# Editing a minibinder against a Nostocales DUF4251 protein

The target is a DUF4251 domain-containing protein from Nostocales.

Target sequence: MKSLIQSCLFLSLLLVGCSEEAIAKPGKQKICSYPIEEDSNTNKVYVYKKFGISMEMPDNLASMLLQDGSIDIIDRGTYKLLQCPQHSRQGRGAPGTRISWADDTVYFKSFNIKENVDLYIRNEGGDYPTYLIILRLVNKKGQLIDVNIYDEGPITEDSVKGYIKDYIELGKKIEFLD

Starting binder: MDEKKKKVLESLNMTEEEFESFVEVGKKLGLSEDEVIEKYLKWVEEAKEAGADTPFLNLNGKYRKPTPEDIEKFLKQ

In silico complex, binder last:
């Protein structure tokens, strides 16, 4: 059996191969090779009029209006992959941010980040706890908004502190539109 | 002619094959091609008004191509 070191090297080679997906032959071919982009070092203010907010985030993000009226915000590499039908049949996960109208979910703890921006946390697990975290906002019309940060897996005991830091950083950069 | 179809393809970065499959699902629900086109164009406009770059079918948090079942659910809304 191959060692864990050889498995890591093999996985690295597979990742390089995956990022250079096969070049399509002439005809109706498109090349769908769009790896996840890391956050840019420069920020941009994104305006979400529907929710009466703006958010300062890396300048390499794109946003999508979902069928339920929420807005999903992802890196531009993942955005391009979603717009490229060939070679994307399996899909992938990616980190992102979602803006939605608040639902009636009950949360156990809250931390005020600034006026009209609160962090809520709920433990959802039993013996092996997982967490649900959101920012809850009140816009100038008095409407309640939830903002959540997500990735492929659940928020666990090992990851929750990192997520709290990410939520606090994001919450500080939310502004409300007139 | 097909200017509205072309706009849908460009706005949603959709192939003709993908569009034809969406129309086929719509036809099974009693929608014409024009009605499917208008539904997508309305959604594109709503996305821009909301501050988003494009509409998207959120498929249970997965970033993949929609299936016929996903399209059916969208068109029934």
């Amino acid at each position: 059996m191959k060692s864990l070191i050889q498995s890591c090297l093999f996985l690295s080679l597979l990742l390089v191969g995956c990022s250079e997906e096969a070049i399509a032959k002439p005809g109706k071919q498109k090349i769908c090779s769009y790896p996840i982009e890391e956050d840019s070092n420069t920020n941009k203010v994104y305006v979400y009029k529907k929710f009466g907010i703006s958010m300062e985030m890396p300048d390499n993000l794109a946003s999508m209006l979902l069928q339920d009226g929420s807005i999903d915000i992802i890196d531009r590499g993942t955005y391009k992959l979603l717009q490229c039908p060939q070679h994307s049949r399996q899909g992938r996960g990616a980190p992102g941010t979602r803006i939605s109208w608040a639902d009636d979910t009950v949360y156990f703890k809250s931390f005020n980040i600034k006026e009209n921006v609160d962090l809520y946390i709920r433990n959802e697990g039993g013996d092996y706890p997982t967490y649900l975290i959101i920012l809850r906002l009140v816009n100038k019309k008095g409407q309640l908004i939830d903002v959540n940060i997500y990735d492929e897996g659940p928020i666990t005991e090992d990851s929750v502190k990192g997520y709290i830091k990410d939520y606090i950083e994001l919450g500080k950069k939310i502004e409300f539109l007139d | 002619m097909d200017e509205k179809k072309k706009k849908v393809l460009e706005s949603l970065n959709m192939t003709e094959e993908e569009f034809e499959s969406f129309v086929e699902v719509g036809k099974k629900l009693g929608l014409s091609e024009d009605e499917v086109i208008e539904k997508y164009l309305k959604w594109v406009e709503e996305a821009k008004e909301a501050g988003a770059d494009t509409p998207f079918l959120n498929l249970n948090g997965k970033y993949r191509k929609p299936t016929p079942e996903d399209i059916e659910k969208f068109l029934k809304q």

All structures here are computed, and each edit's effect is inferred from the predicted interface rather than measured.

## Glutamate 46 to proline

The binder's Glu46, in helix 3, only grazes target Leu65. The predicted verdict on proline here is a severely impaired binder. The mutant finds no reliable pose, probably because proline, lacking an amide hydrogen, disrupts the helix.

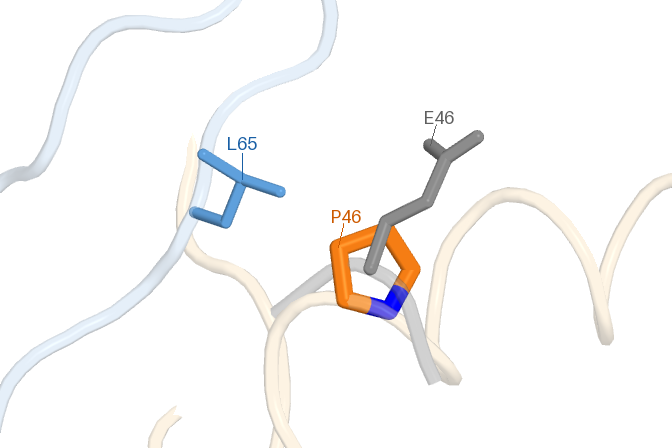
Glutamate 46 to proline, overlaid on the incumbent's pose near target Leu65, with the old side chain gray, the new one orange and the target blue. Dashes in these pictures mark polar contacts in a single prediction; only those that persist from model to model count as bonds in the text.

## Lysine 65 to asparagine, glutamine 77 to phenylalanine

Both are binder loop residues: Lys65 rests against target Pro85, and Gln77 against target Gln67. With these edits, the mutant likely ranks alongside the incumbent, which stays. Asn65 only skims the target's Pro85 loop and Phe77 makes no lasting contact, so neither original side chain seems essential at this stage.

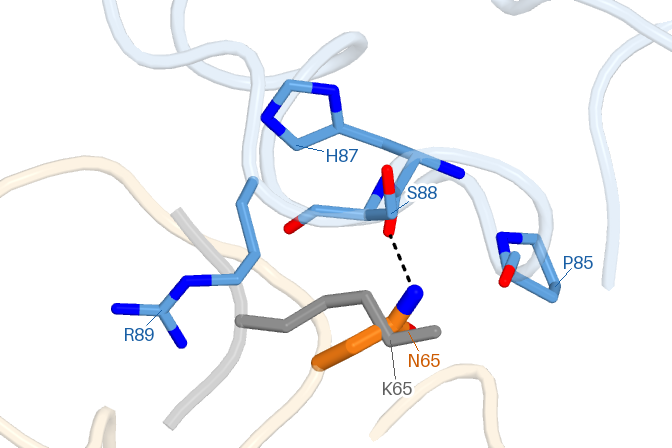
Lysine 65 to asparagine, beside target Pro85, His87, Ser88 and Arg89.

## Aspartate 53 to glutamate

Asp53, in the binder loop after helix 3, hydrogen-bonds to target Ser63 through both backbone and side chain. Lengthening it to glutamate raises predicted affinity, and the edit is kept. Glu53 retains the backbone pairing, lies against target Ala62 and forms a salt bridge with target Arg76. The extra methylene probably brings the carboxylate within reach of that arginine.

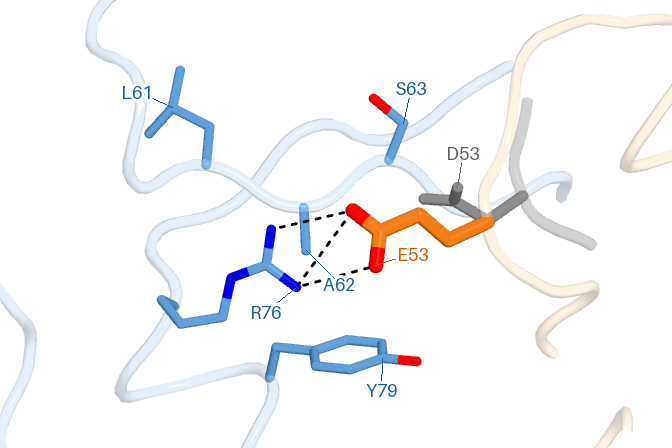
Aspartate 53 to glutamate, with target Ala62, Ser63 and Arg76.

## Alanine 50 to valine

Ala50 ends the binder's helix 3, pairing backbones with target Lys49 and nestling against target Lys50. Modelling suggests that valine greatly loosens binding. No convincing complex forms; a β-branched side chain may be too bulky for so close an approach, and it suits helices poorly.

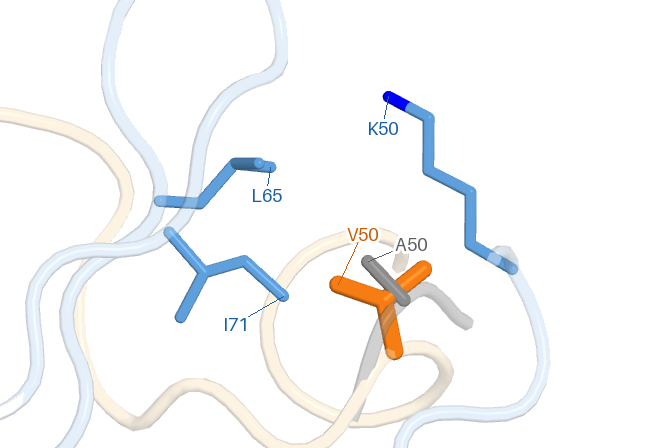
Alanine 50 to valine, near target Lys50, Leu65 and Ile71.

## Alanine 50 to glutamine, glycine 51 to leucine

This mutant changes the same alanine along with Gly51, a loop residue that brushes target Val47, Tyr48 and Ser63. The computed verdict is a much weaker binder, with no dependable pose. Crowding is again plausible, though the effects of the two edits cannot be separated.

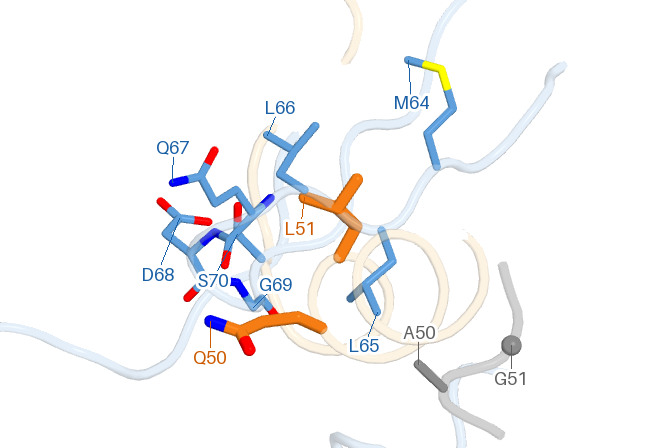
Alanine 50 to glutamine and glycine 51 to leucine, overlaid on the incumbent's pose, with target Met64 through Ser70.

## Alanine 50 to leucine, arginine 64 to lysine

The binder's Ala50 touches target Lys50, while its loop residue Arg64 leans on target Arg89. With leucine and lysine in their places, the mutant likely ranks far below the incumbent. It cannot be docked with confidence. Lysine preserves the charge, so the likelier culprit is bulk at position 50, as with valine.

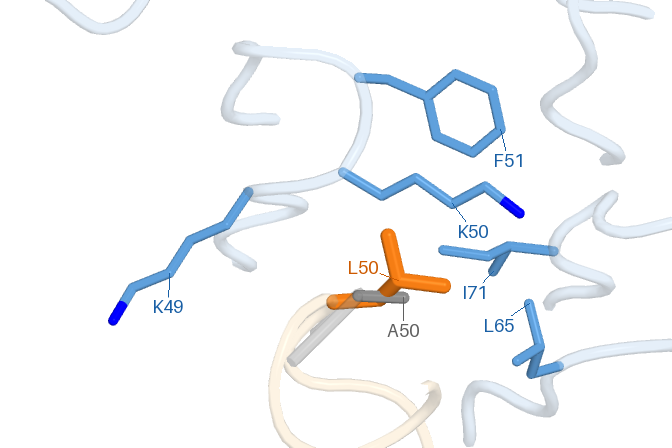
Alanine 50 to leucine, overlaid on the incumbent's pose near target Lys49, Lys50 and Leu65.

## Tryptophan 43 to tyrosine, phenylalanine 56 to asparagine

Trp43, in binder helix 3, lies against target Leu66 and Gln67. The binder's loop residue Phe56 covers target Met64, Leu66 and Leu82 and pairs backbones with Leu65. Together, the edits raise predicted affinity, and both carry forward.

Tyr43 hydrogen-bonds to the target backbone at Leu65 and Gln67, while Asn56 keeps its backbone pairing but lets go of target Leu82. The backbones of binder Leu57, Asp70 and Phe74 now bond to target Gln67. The tyrosine hydroxyl may help seat this polar network, but neither edit can be credited alone.

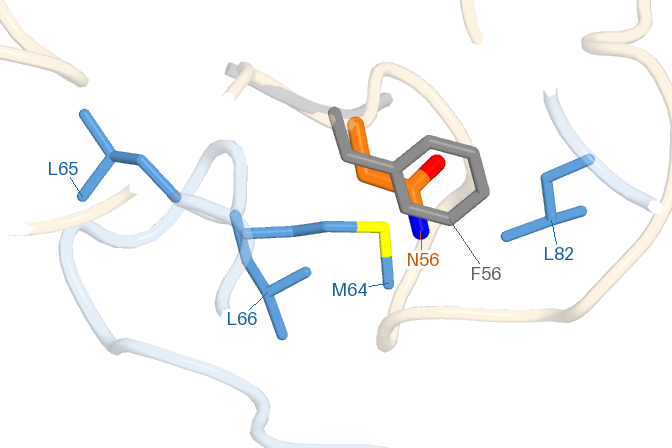
Phenylalanine 56 to asparagine, with target Met64, Leu65, Leu66 and Leu82.

## Threonine 54 to serine, asparagine 58 to serine

In the binder loop, Thr54 pairs backbones with target Leu65 and touches target Tyr79; Asn58 has no consistent partner. The modelled complex suggests that the two serines tighten binding, making this mutant the incumbent.

Ser54 keeps the pairing and now hydrogen-bonds to target Tyr79, while Ser58 stays unengaged. That new bond may explain the gain, although the edits are not tested separately. Meanwhile, binder Tyr63 loses its contacts with target Asp72 and Ile74.

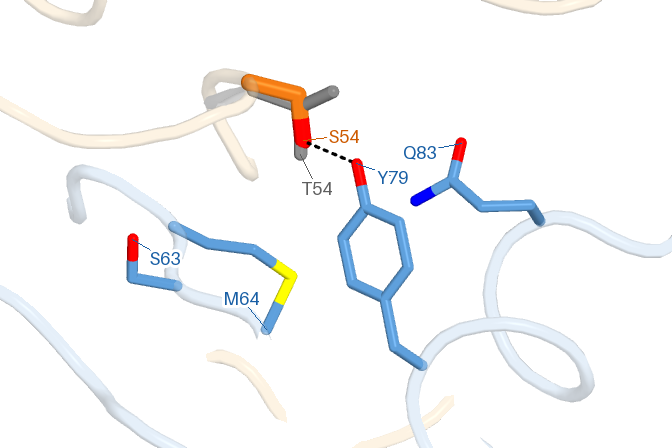
Threonine 54 to serine, with target Ser63, Met64, Tyr79 and Gln83.

## Asparagine 13 to glycine, leucine 57 to tyrosine

Both sit in binder loops: Asn13 hydrogen-bonds to the backbone of target Gln83, and Leu57's backbone bonds to target Gln67. The predicted verdict is a badly impaired binder. Both new residues merely graze target Gln83, and binder Asp70 and Phe74 also release target Gln67. Unravelling these hydrogen bonds probably accounts for the drop, and either edit could contribute.

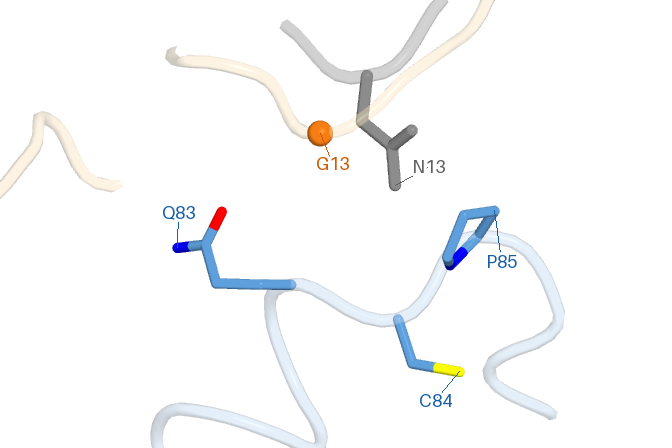
Asparagine 13 to glycine, near target Gln83, Cys84 and Pro85.

## Leucine 57 to tyrosine

Here binder Leu57, whose backbone holds target Gln67, changes alone. With tyrosine, the mutant likely ranks far below the incumbent. Tyr57 settles against target Arg89, which also gains a salt bridge from binder Glu18, but the same bonds to target Gln67 disappear, as does binder Tyr43's bond to target Leu66. The larger ring seems to shift the binder toward contacts that cannot repay the loss.

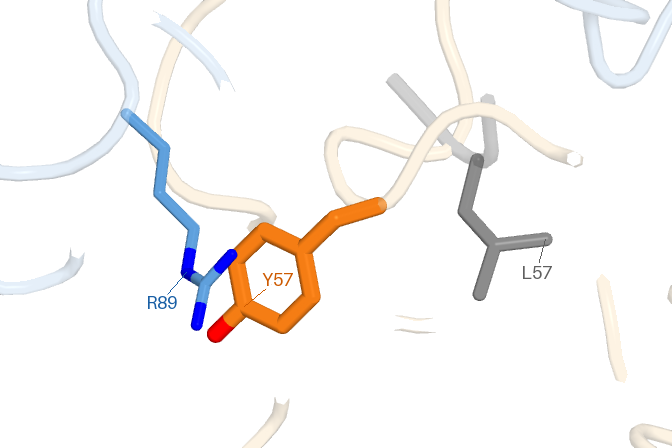
Leucine 57 to tyrosine beside target Arg89, with the incumbent overlaid on the mutant's pose.

## Tyrosine 43 to glutamine

The incumbent's Tyr43 rests on target Leu65 and hydrogen-bonds to the target backbone from Leu65 to Gln67. Glutamine here lowers predicted affinity. Gln43 scarcely reaches target Gln67, which loses bonds from binder Phe74 and Gln77. Polarity alone seems insufficient; the rigid ring probably supplies both reach and packing.

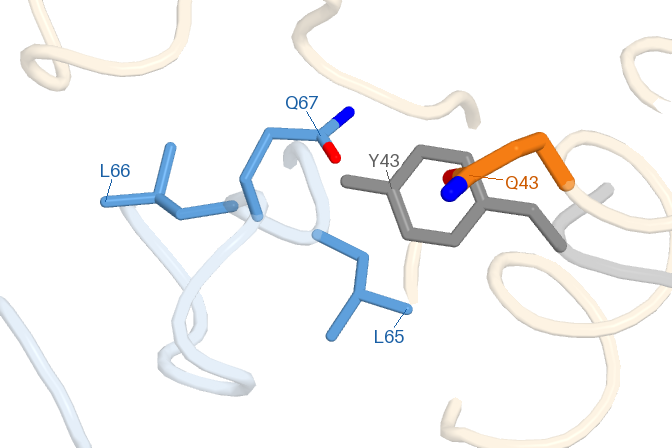
Tyrosine 43 to glutamine, with target Leu65, Leu66 and Gln67.

## Tyrosine 40 to lysine

Tyr40, in binder helix 3, has no persistent contact with the target. The modelled complex suggests that lysine greatly loosens binding. Lys40 has none either, so direct contacts do not explain this. Binder Phe74 and Gln77 lose bonds to target Gln67, hinting that the ring supports the binder's own fold.

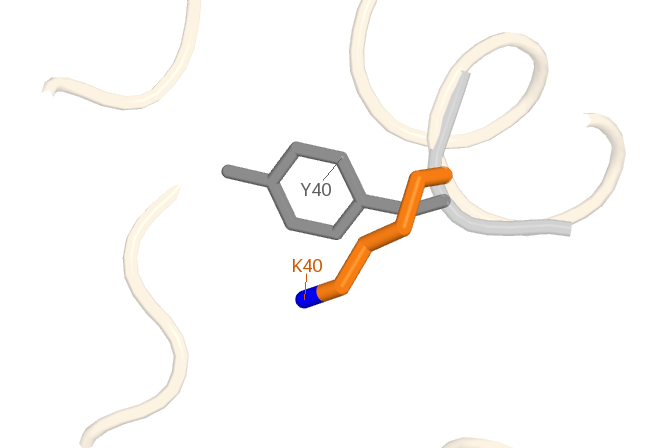
Tyrosine 40 to lysine, with no target residue near enough to draw.

## Glutamate 53 to arginine, tyrosine 63 to glycine

Of these binder loop residues, Glu53 forms the salt bridge with target Arg76, and Tyr63 touches target Gly91. The computed verdict on the pair is a far weaker binder, with no settled pose. Arg53 would likely repel target Arg76, while glycine may slacken the loop; their shares are unresolved.

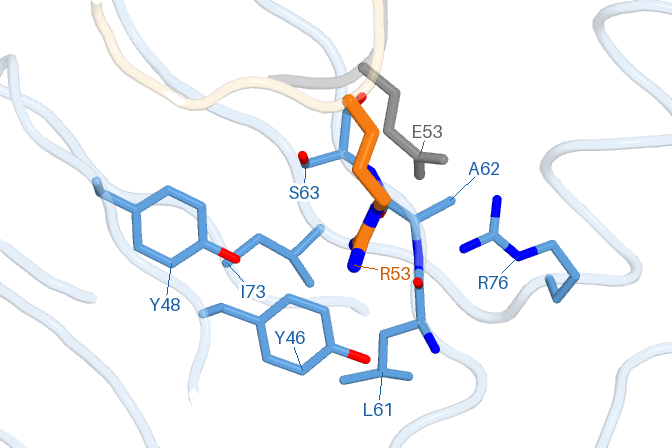
Glutamate 53 to arginine, overlaid on the incumbent's pose near target Ala62, Ser63 and Arg76.

## Asparagine 56 to arginine, phenylalanine 74 to tyrosine

The binder's Asn56 touches target Met64 and pairs with target Leu65, while Phe74, in helix 4, offers its backbone to target Gln67. With both edits, the mutant likely ranks below the incumbent.

Arg56 gains a salt bridge with target Asp72 but comes close to the positive charge of target Arg98. Tyr74 simply rests against target Gln67, which also loses bonds from binder Leu57, Asp70 and Gln77. Repulsion, the lost bonds or both may outweigh the new bridge.

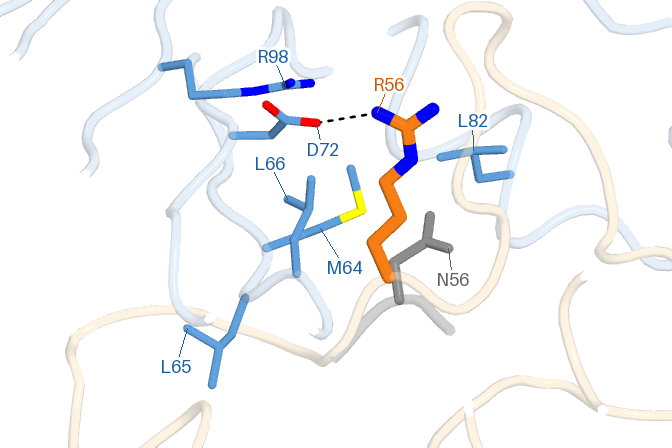
Asparagine 56 to arginine, with target Met64, Leu66, Asp72 and Arg98.

## Glutamate 53 to alanine

The binder's Glu53 contacts target Ala62, Ser63 and Arg76. Trimming it to alanine sharply lowers predicted affinity, and no trustworthy pose remains. Alanine could still pair through its backbone and brings no repelling charge, so the acidic side chain itself appears to be an anchor.

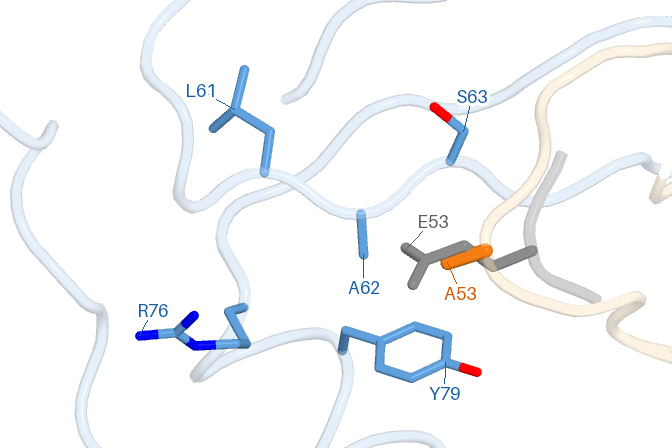
Glutamate 53 to alanine, with target Ala62, Ser63 and Arg76.

## Glycine 51 to isoleucine

Gly51, just past binder helix 3, lightly touches target Val47, Tyr48 and Ser63. Modelling suggests that isoleucine loosens binding drastically. As in the mutant with leucine here, no clear binding mode emerges. The turn probably needs glycine's backbone freedom, or has no room for a large side chain.

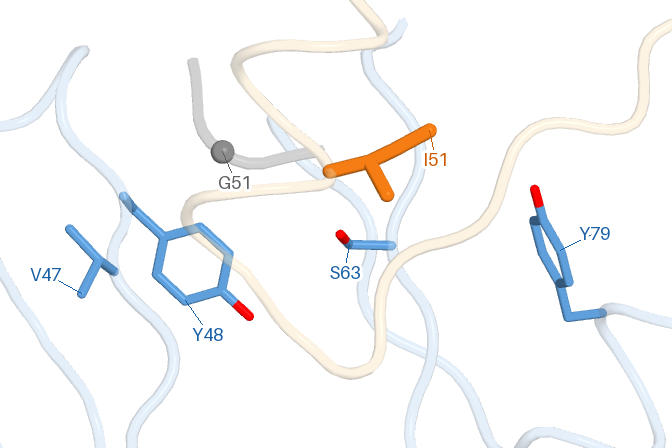
Glycine 51 to isoleucine, overlaid on the incumbent's pose near target Val47, Tyr48, Ser63 and Tyr79.

## The resulting design

The best design, predicted to bind far better than the start, combines aspartate 53 to glutamate, tryptophan 43 to tyrosine, phenylalanine 56 to asparagine, threonine 54 to serine and asparagine 58 to serine.

Final binder: MDEKKKKVLESLNMTEEEFESFVEVGKKLGLSEDEVIEKYLKYVEEAKEAGAESPNLSLNGKYRKPTPEDIEKFLKQ

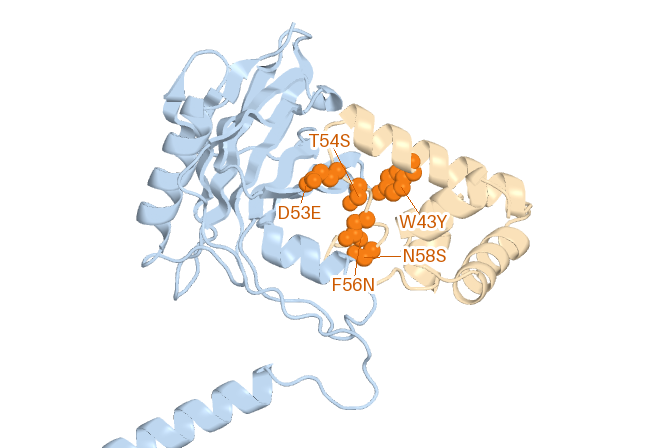
The final complex, with the target pale blue, the binder pale orange and side chains that differ from the start as orange spheres.

## What this target wants

The predictions favor a binder loop that pairs its backbone with the target strand at Ser63 and Leu65, using binder positions 53, 54 and 56. Position 53 wants glutamate, long enough to reach target Arg76. Serine at 54, bonding to target Tyr79, and asparagine at 56 both fit, though each arrives with another edit.

They also favor a hydrogen-bond network around target Gln67, with tyrosine at binder 43 reaching the target backbone and binder Leu57, Asp70, Phe74 and Gln77 completing it. Keep the binder's Ala50 and Gly51 small, and retain Tyr40 as probable structural support.

The predictions disfavor proline at 46 in helix 3, bulk at 50 or 51, removing the acid at 53, glutamine at 43 and tyrosine at 57. New salt bridges elsewhere bring no predicted gain when the bonds around target Gln67 are lost along the way.